The target is a lysine-specific demethylase-like domain-containing protein from Sauria, possibly a single domain of it.

Target sequence: MMNALKMRAESYNEWASNVNEALEAKVNNKRSLINFKALIEESEMKKFPDNDLLRHLRLVTQDADKCASVAQQLLNGKRQTRYRSGGGKCPNQLTVNELRLFVRQLYALPCVLSQTPLLKVTGKEHKCLP

Starting minibinder sequence: SRRKREIGETLAEMAKVQPELAIQFIAYLGPDNVSDSSAEEISKYVSEEDIDKGLAMYKDNAFMRRFLTLMKKAKRANQ

Predicted starting complex, target first:
Amino acid sequence: MMNALKMRAESYNEWASNVNEALEAKVNNKRSLINFKALIEESEMKKFPDNDLLRHLRLVTQDADKCASVAQQLLNGKRQTRYRSGGGKCPNQLTVNELRLFVRQLYALPCVLSQTPLLKVTGKEHKCLP
Amino acid sequence: SRRKREIGETLAEMAKVQPELAIQFIAYLGPDNVSDSSAEEISKYVSEEDIDKGLAMYKDNAFMRRFLTLMKKAKRANQ
Repeated sequence: MMNALKMRAESYNEWASNVNEALEAKVNNKRSLINFKALIEESEMKKFPDNDLLRHLRLVTQDADKCASVAQQLLNGKRQTRYRSGGGKCPNQLTVNELRLFVRQLYALPCVLSQTPLLKVTGKEHKCLP
Repeated sequence: SRRKREIGETLAEMAKVQPELAIQFIAYLGPDNVSDSSAEEISKYVSEEDIDKGLAMYKDNAFMRRFLTLMKKAKRANQ
């Protein structure tokens, strides 16, 4: 009984320390979005309490996920907006204003989006837009 | 060329906070959107390690080989 309770407390304390370090990392030590997701997944596997620390981690990770999704949409050139009047414009062309607005969002992130997979050369998962 | 200049300036701002993502955006946008003249300013905010990773990742992309080589050269010239 005592050893099991001590091991669970130590496991939680180690996890909580890792979460605090990830959330407080400075620009040159920021961790990846995948690492943030792994911390959430660990909390679910180990059934850690849904406290303020875990809620904060989830909110920050959700914001970073939204930025990663925006990056993917911009890089794919896809706009879900349909042309109403029809035009000769290429639907995959990124405007300067769209890029600037996205960069503003990036300045607030506590993590690195370096694992955006659509631009990595991963052999057969390569997709080119025409 | 005003559009290319503004894109280059914005990519430099991106590189300040997300240098690997900036390299990915350069690769996607390509030579039609990114001028070689932007390489010097962007290189200020991208480490030589990240440039070398980009050269390995985009080894089959002639534009990226040229652009990242220009960035590496500019970075070393400013050392």

Nothing here is measured experimentally; all structures and binding outcomes are computational predictions.

## Step 1: positions 3, 25, 57

The binder takes Arg3Ala, Phe25Asn and Met57Val. Its Arg3 hydrogen-bonds to the target's Leu94 backbone, Phe25 sits among target Ala71, Leu74, Leu75, Leu94, Leu99 and Phe102, and Met57 grazes target Leu119. Predicted affinity falls steeply. No reliable bound arrangement emerges, plausibly because a small polar asparagine cannot fill that hydrophobic patch.

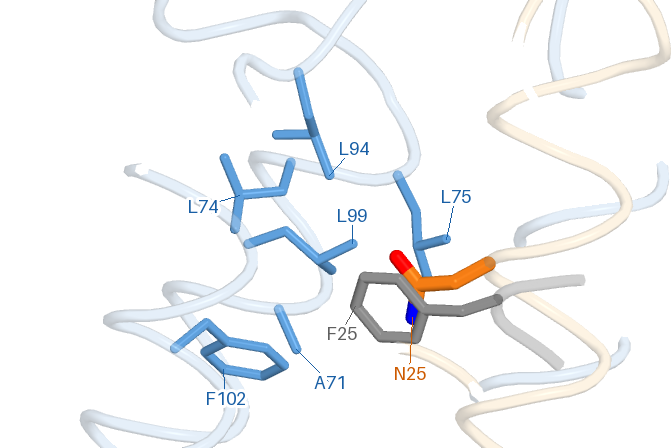
Phe25Asn, with the old side chain in gray, the new in orange, and target residues including Leu75, Leu99 and Phe102 in blue. These views use one predicted model apiece and draw its polar contacts as dashes; the text goes by what most predictions agree on, which may be fewer bonds.

## Step 2: positions 11, 21

Leu11Met and Leu21Ile replace two binder leucines, one against target Leu99, the other against target Phe102 and Leu106. The prediction is essentially unchanged. Methionine keeps its partner while isoleucine moves to target Leu113, suggesting that similarly sized hydrophobic residues serve equally well.

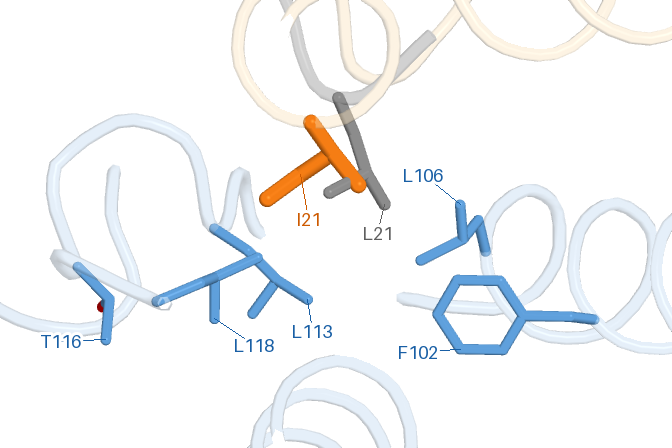
Leu21Ile beside target Phe102, Leu106 and Leu113.

## Step 3: positions 16, 21

Lys16Arg alters a binder residue that skims target Tyr107, and Leu21Ala shortens the one resting on target Phe102 and Leu106. The pair comes out behind in the prediction. Arginine stays peripheral and alanine only brushes target Leu118, so lost hydrophobic packing is the likely cause.

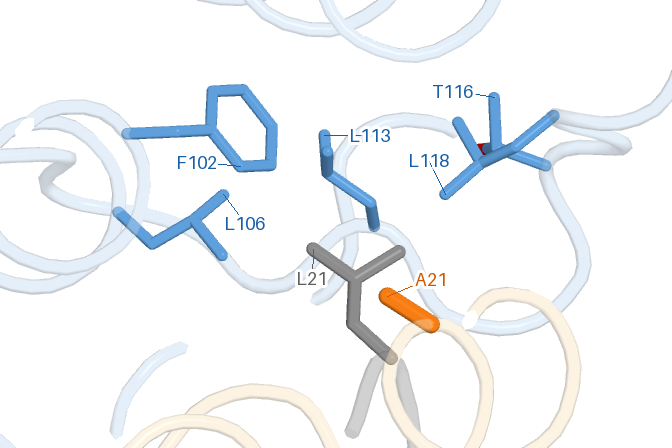
Leu21Ala with target Phe102, Leu106 and Leu118.

## Step 4: positions 17, 18, 21

Val17Trp, Gln18Ile and Leu21Trp change three binder residues around target Leu106; the glutamine also hydrogen-bonds to the target backbone at Cys111 and Leu113. This design lands far behind in the prediction. It finds no dependable pose: two tryptophans may crowd the site, and isoleucine's side chain cannot form hydrogen bonds.

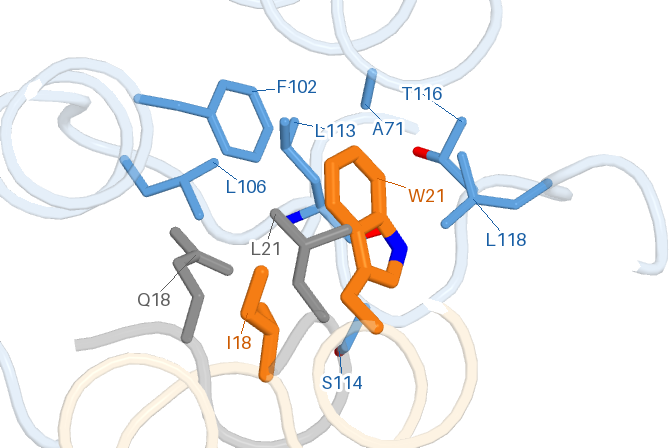
Leu21Trp and Gln18Ile near target Phe102, Leu106 and Leu113.

## Step 5: positions 24, 25, 58

The mutations are Gln24Met, Phe25Met and Tyr58Ala. Binder Gln24 makes only glancing contacts, Phe25 fills the hydrophobic patch, and Tyr58 bonds to the target's Leu119 backbone. Predicted affinity holds steady. In a shifted pose, binder Ala58 loses contact and Met25 keeps only target Leu75, but Met24 reaches target Leu75, Leu118 and Leu119, perhaps compensating.

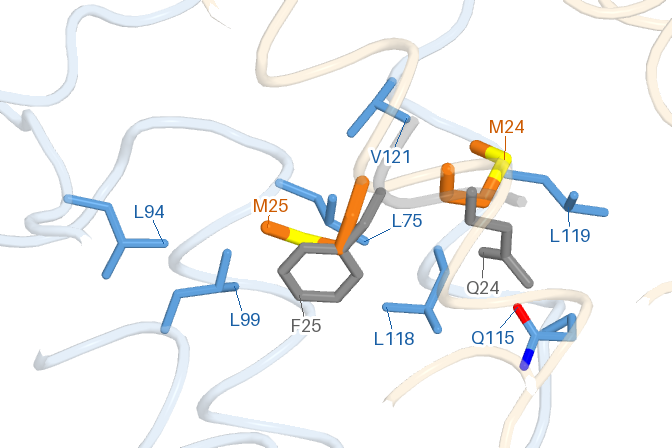
Phe25Met and Gln24Met with target Leu75, Leu118 and Leu119.

## Step 6: positions 17, 24

Val17Ile enlarges a binder residue lying on target Leu106 and Tyr107, while Gln24Ile replaces one that grazes target Leu75 and Leu119. Predicted affinity rises, and both mutations carry forward into the best design so far. Binder Ile17 adds contact with target Val27; Ile24 still touches only lightly. Extra nonpolar surface may help, though neither mutation is tested alone.

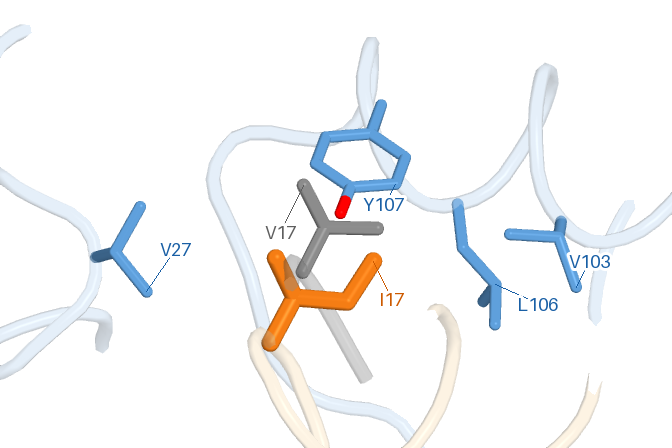
Val17Ile beside target Val27, Leu106 and Tyr107.

## Step 7: positions 6, 17

Glu6Arg reverses a binder charge paired with target Arg100, and Ile17Val trims the residue reaching target Val27. The result is level with the best design so far in the prediction. Two positive charges now sit close together and the Val27 contact disappears, so neither original interaction appears decisive.

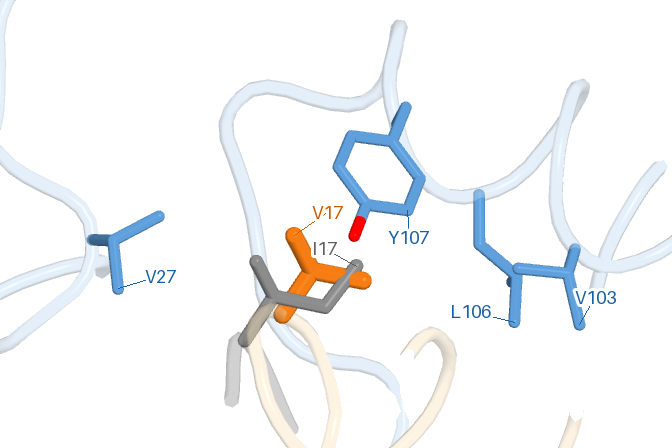
Ile17Val near target Val27, Leu106 and Tyr107.

## Step 8: positions 61, 63

Asn61Thr changes a binder loop residue that skims target Gly123 through Glu125, and Phe63Lys changes a fifth-helix residue without lasting target contact. Predicted affinity falls. Threonine now leans on target Glu125, while distant hydrogen bonds to target Leu94 and Ser114 vanish. The local contacts do not explain the decline.

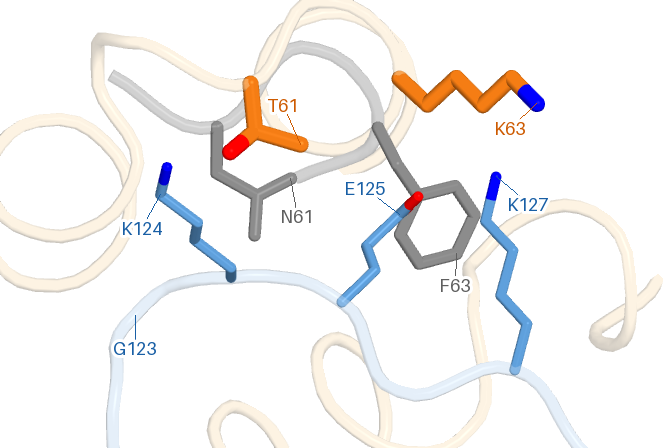
Asn61Thr and Phe63Lys with target Gly123, Lys124 and Glu125.

## Step 9: positions 16, 25, 60

Next come Lys16Gln, Phe25Trp and Asp60Glu. Of these binder residues, only Phe25 is firmly engaged, against target Ala71, Leu75, Leu99 and Phe102. The prediction puts this design behind. Tryptophan touches more of the patch, but binder Leu11 and Leu29 lose their packing and Glu13 loses its bond to target Tyr107. The larger ring may displace its neighbors.

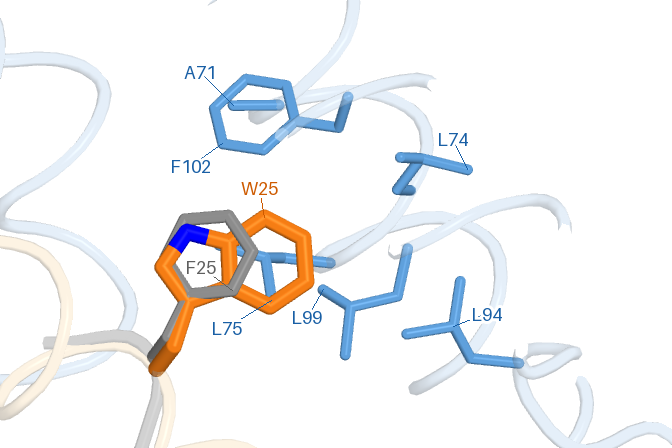
Phe25Trp among target Leu74, Leu75, Leu94, Leu99 and Phe102.

## Step 10: positions 24, 58, 63

Ile24Trp, Tyr58Ile and Phe63Arg affect loosely engaged binder residues: the first brushes target Leu119, the second target Val121, and the third has no stable partner. Predicted affinity hardly moves. Tryptophan settles against target Gln115 and Leu119 as the pose shifts, a gain possibly offset by binder Glu20 losing its bond to target Ser114.

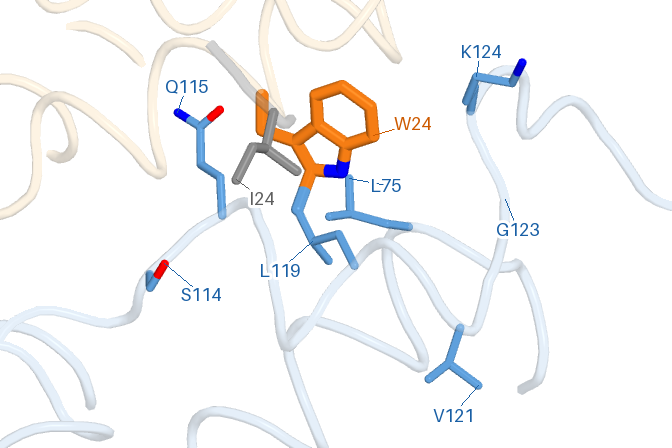
Ile24Trp near target Leu75, Gln115 and Leu119.

## Step 11: positions 18, 63

Gln18Glu is combined with Phe63Arg. Binder Gln18 bonds to the target backbone at Cys111 and Leu113, while Phe63 lies off the interface. The prediction shows no clear difference. The binder repositions, and glutamate retains the Leu113 bond but loses that to Cys111, probably because its carboxylate cannot donate a hydrogen bond. Added packing nearby may make up for it.

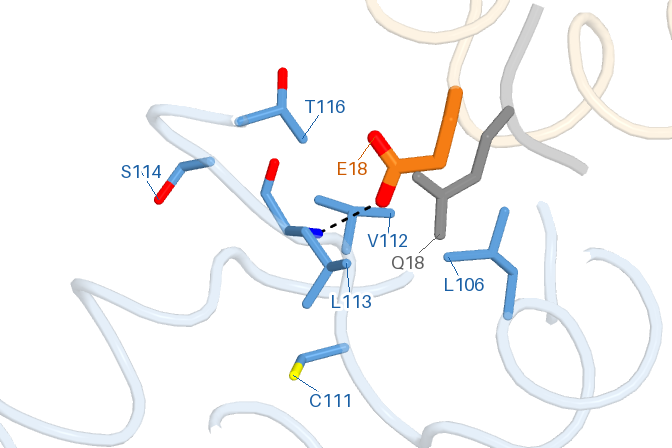
Gln18Glu alongside target Cys111, Val112 and Leu113.

## Step 12: positions 10, 17

Thr10Val and Ile17Gly both lie in the binder's first helix. The threonine contacts target Leu99, Arg100 and Val103, and the isoleucine target Val27, Leu106 and Tyr107. Predicted affinity stays about the same. Valine, similar in shape to threonine, keeps the same partners. Glycine gives up most of its packing, suggesting that position 17 is less important than its contacts imply.

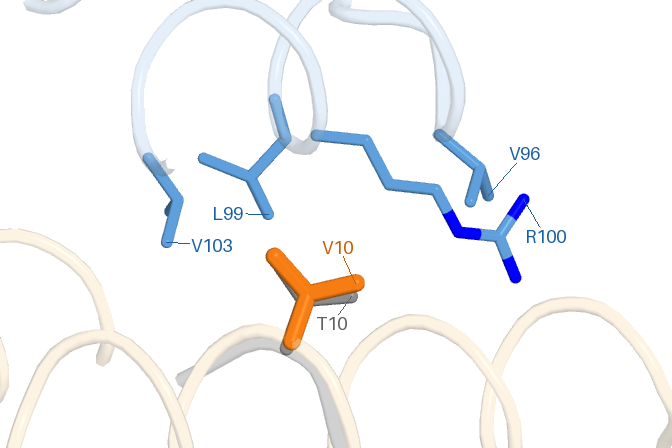
Thr10Val against target Leu99, Arg100 and Val103.

## Step 13: positions 21, 33, 50

The binder receives Leu21Tyr, Asn33Thr and Asp50Gln. Its second-helix Leu21 rests on target Phe102, Leu106 and Leu113, Asn33 grazes target Gln93, and Asp50 has no regular contact. This design comes out ahead in the prediction, and all three mutations join the best design so far.

In an adjusted pose, tyrosine spans target Phe102, Leu113, Ser114, Gln115 and Leu118 and hydrogen-bonds to the Ser114 backbone. Binder Met14, Glu20 and Ile24 gain packing, although some hydrogen bonds elsewhere are lost. A ring with a polar tip plausibly suits this boundary between hydrophobic side chains and loop backbone, but its contribution is not isolated.

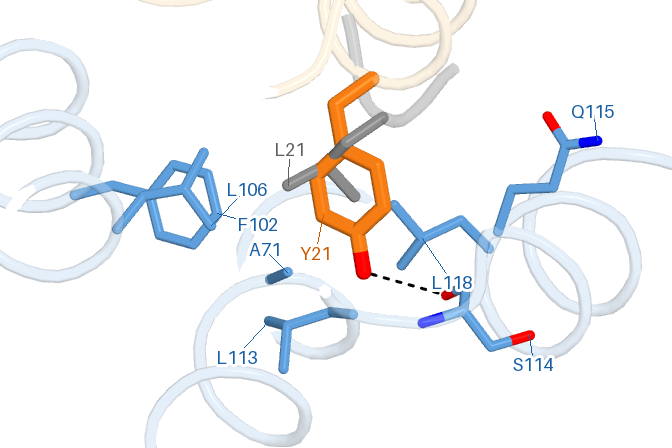
Leu21Tyr with target Phe102, Ser114, Gln115 and Leu118.

## Step 14: positions 18, 24, 33

Gln18Glu accompanies two reversions, Ile24Gln and Thr33Asn. Binder Gln18 bonds to the target's Leu113 backbone, Ile24 lies against target Leu118 and Leu119, and Thr33 skims target Gln93. The prediction is a near tie. As the binder shifts, glutamate adds bonds to target Ser114 and glutamine moves to target Leu75, perhaps trading hydrophobic packing for polar contacts.

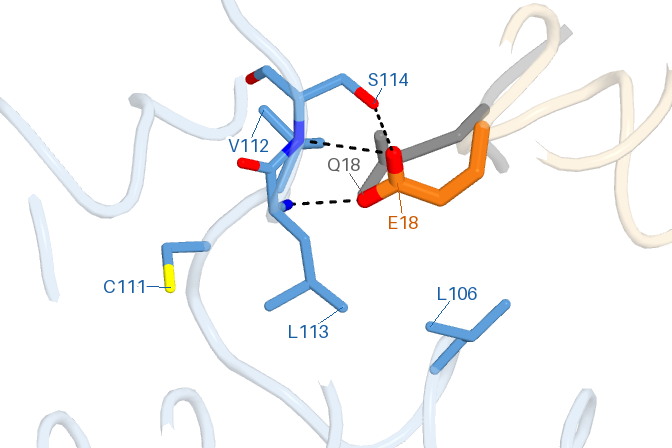
Gln18Glu beside target Val112, Leu113 and Ser114.

## Step 15: positions 18, 24, 57

Gln18Glu and Ile24Gln now come with Met57Arg. Binder Gln18 holds the target's Leu113 backbone, while Ile24 and Met57 share target Leu119. Predicted affinity is little changed. Glutamate again bonds to target Ser114 in a shifted pose, and arginine finds no lasting partner, so the methionine contact seems dispensable.

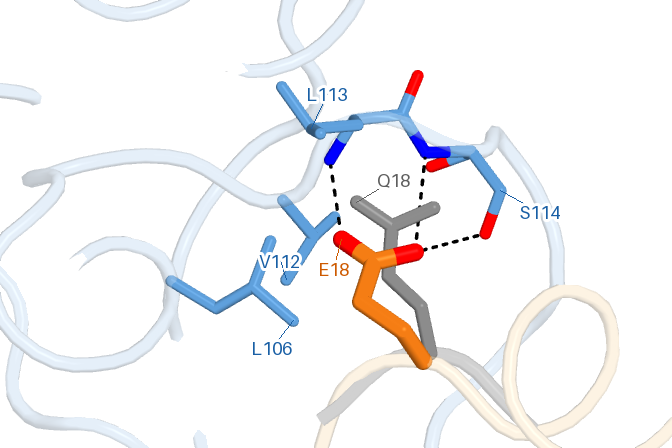
Gln18Glu near target Leu106, Leu113 and Ser114, with the old binder overlaid on the new pose.

## Step 16: positions 18, 24

Gln18Glu and Ile24Gln are tried by themselves, replacing binder residues that contact target Leu106 and Leu113, and target Leu118 and Leu119, respectively. The design draws level in the prediction. With the pose shifted, binder Glu18 bonds to target Ser114, while binder Tyr21 loses its own bond there and its contact with target Phe102. These changes may cancel. Comparison with steps 14 and 15 suggests that Thr33Asn and Met57Arg matter little.

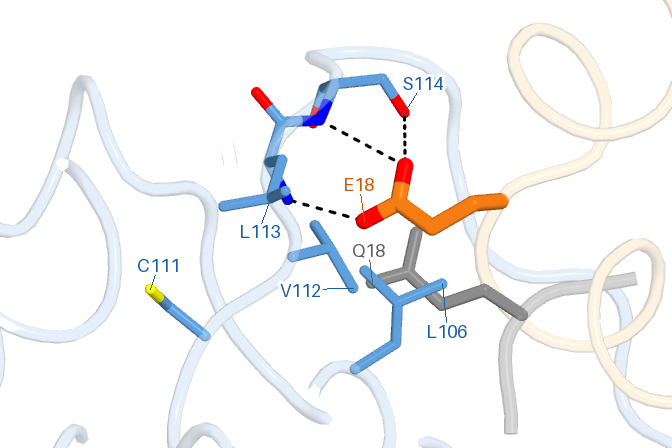
Gln18Glu with target Leu106, Leu113 and Ser114.

## Step 17: positions 6, 24

Glu6Asp and Ile24Val each remove one carbon, from the binder's salt bridge with target Arg100 and from its contact with target Leu118 and Leu119. Predicted affinity falls. Aspartate preserves the bridge, whereas valine scarcely reaches the target, making lost packing at position 24 the likelier explanation.

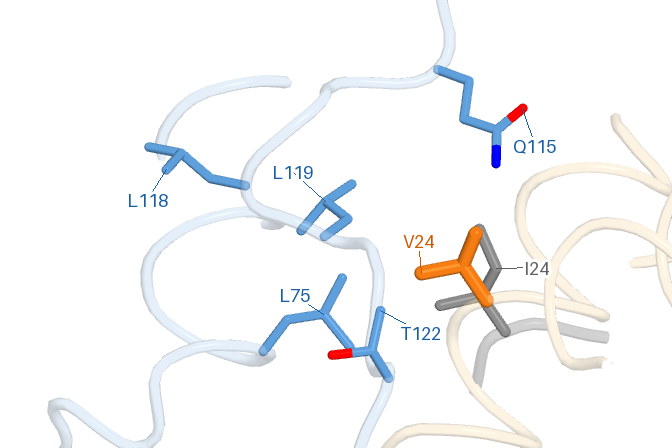
Ile24Val near target Leu75, Leu118 and Leu119.

## Step 18: positions 21, 29

Tyr21Phe removes the hydroxyl from the binder residue bonded to target Ser114, and Leu29Gln replaces a leucine resting on target Leu94. The pair comes out far behind in the prediction. Phenylalanine keeps much of the packing without the bond. Glutamine bonds to the target's Leu94 backbone, while binder Arg3 loses its bond there and Phe25 loses target Leu74. Either the missing hydroxyl or new polarity beside the hydrophobic patch could be responsible.

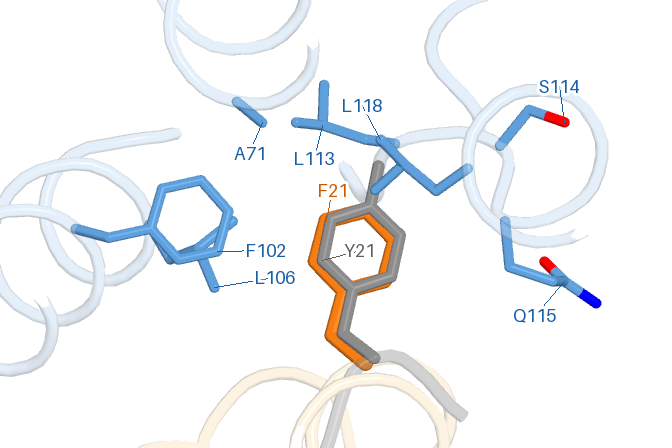
Tyr21Phe among target Phe102, Leu113, Ser114 and Leu118.

## Step 19: positions 10, 21, 28

The mutations are Thr10Ile, Tyr21Ile and Tyr28Leu. Binder Thr10 touches target Leu99, Arg100 and Val103; the tyrosines bond to the target backbone, Tyr21 at Ser114 and Tyr28 at Leu74 and Lys78. Predicted affinity drops. All three replacements still pack against the target, but those hydrogen bonds and the Arg100 salt bridge disappear, suggesting that nonpolar contact alone does not replace them.

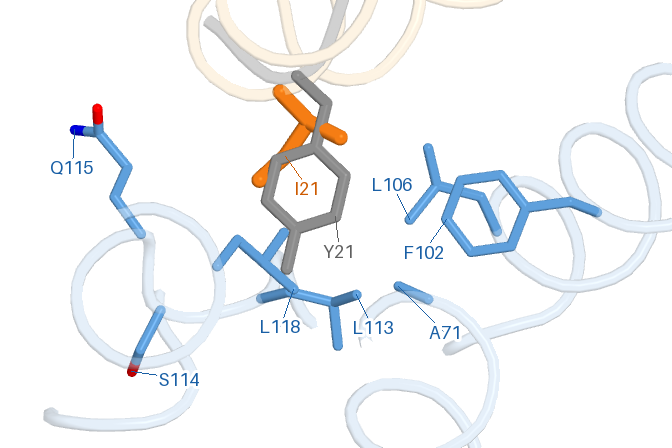
Tyr21Ile with target Phe102, Ser114, Gln115 and Leu118.

## The resulting design

The best design overall comes from step 13. It carries Val17Ile, Leu21Tyr, Gln24Ile, Asn33Thr and Asp50Gln, has a confidently modelled interface, and stands far ahead of the start in the prediction.

Final sequence: SRRKREIGETLAEMAKIQPEYAIIFIAYLGPDTVSDSSAEEISKYVSEEQIDKGLAMYKDNAFMRRFLTLMKKAKRANQ

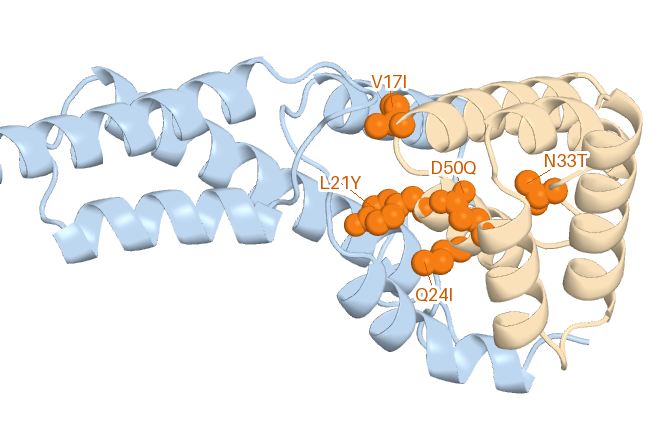
The whole final complex, with the target in pale blue, the binder in pale orange, and side chains that differ from the start as orange spheres.

## What this target wants

The predictions favor hydrophobic coverage of the target's helices, edged with hydrogen bonds to its backbone. Binder Phe25 covers target Leu74, Leu75, Leu94, Leu99 and Phe102, supported by binder Leu11, Met14 and Leu29. Methionine is tolerated at 25 alongside methionine at 24, whereas designs with asparagine or tryptophan at 25 fall behind.

At binder position 21, the favored design has tyrosine, which both packs and reaches the target's Ser114 backbone. Position 18 suits glutamine or glutamate, either able to bond to the same target loop, and binder Tyr28 adds backbone bonds around target Leu74 and Lys78. Position 24 accepts isoleucine or longer side chains, while the charge at 6 and the packing at 17 and 57 appear less critical.

The predictions argue against shrinking binder position 21 to alanine or 24 to valine, crowding 17 and 21 with tryptophans, replacing the tyrosines at 21 and 28 with nonpolar residues, or making 29 polar. Because these mutations are tested in combinations, each preference remains an inference.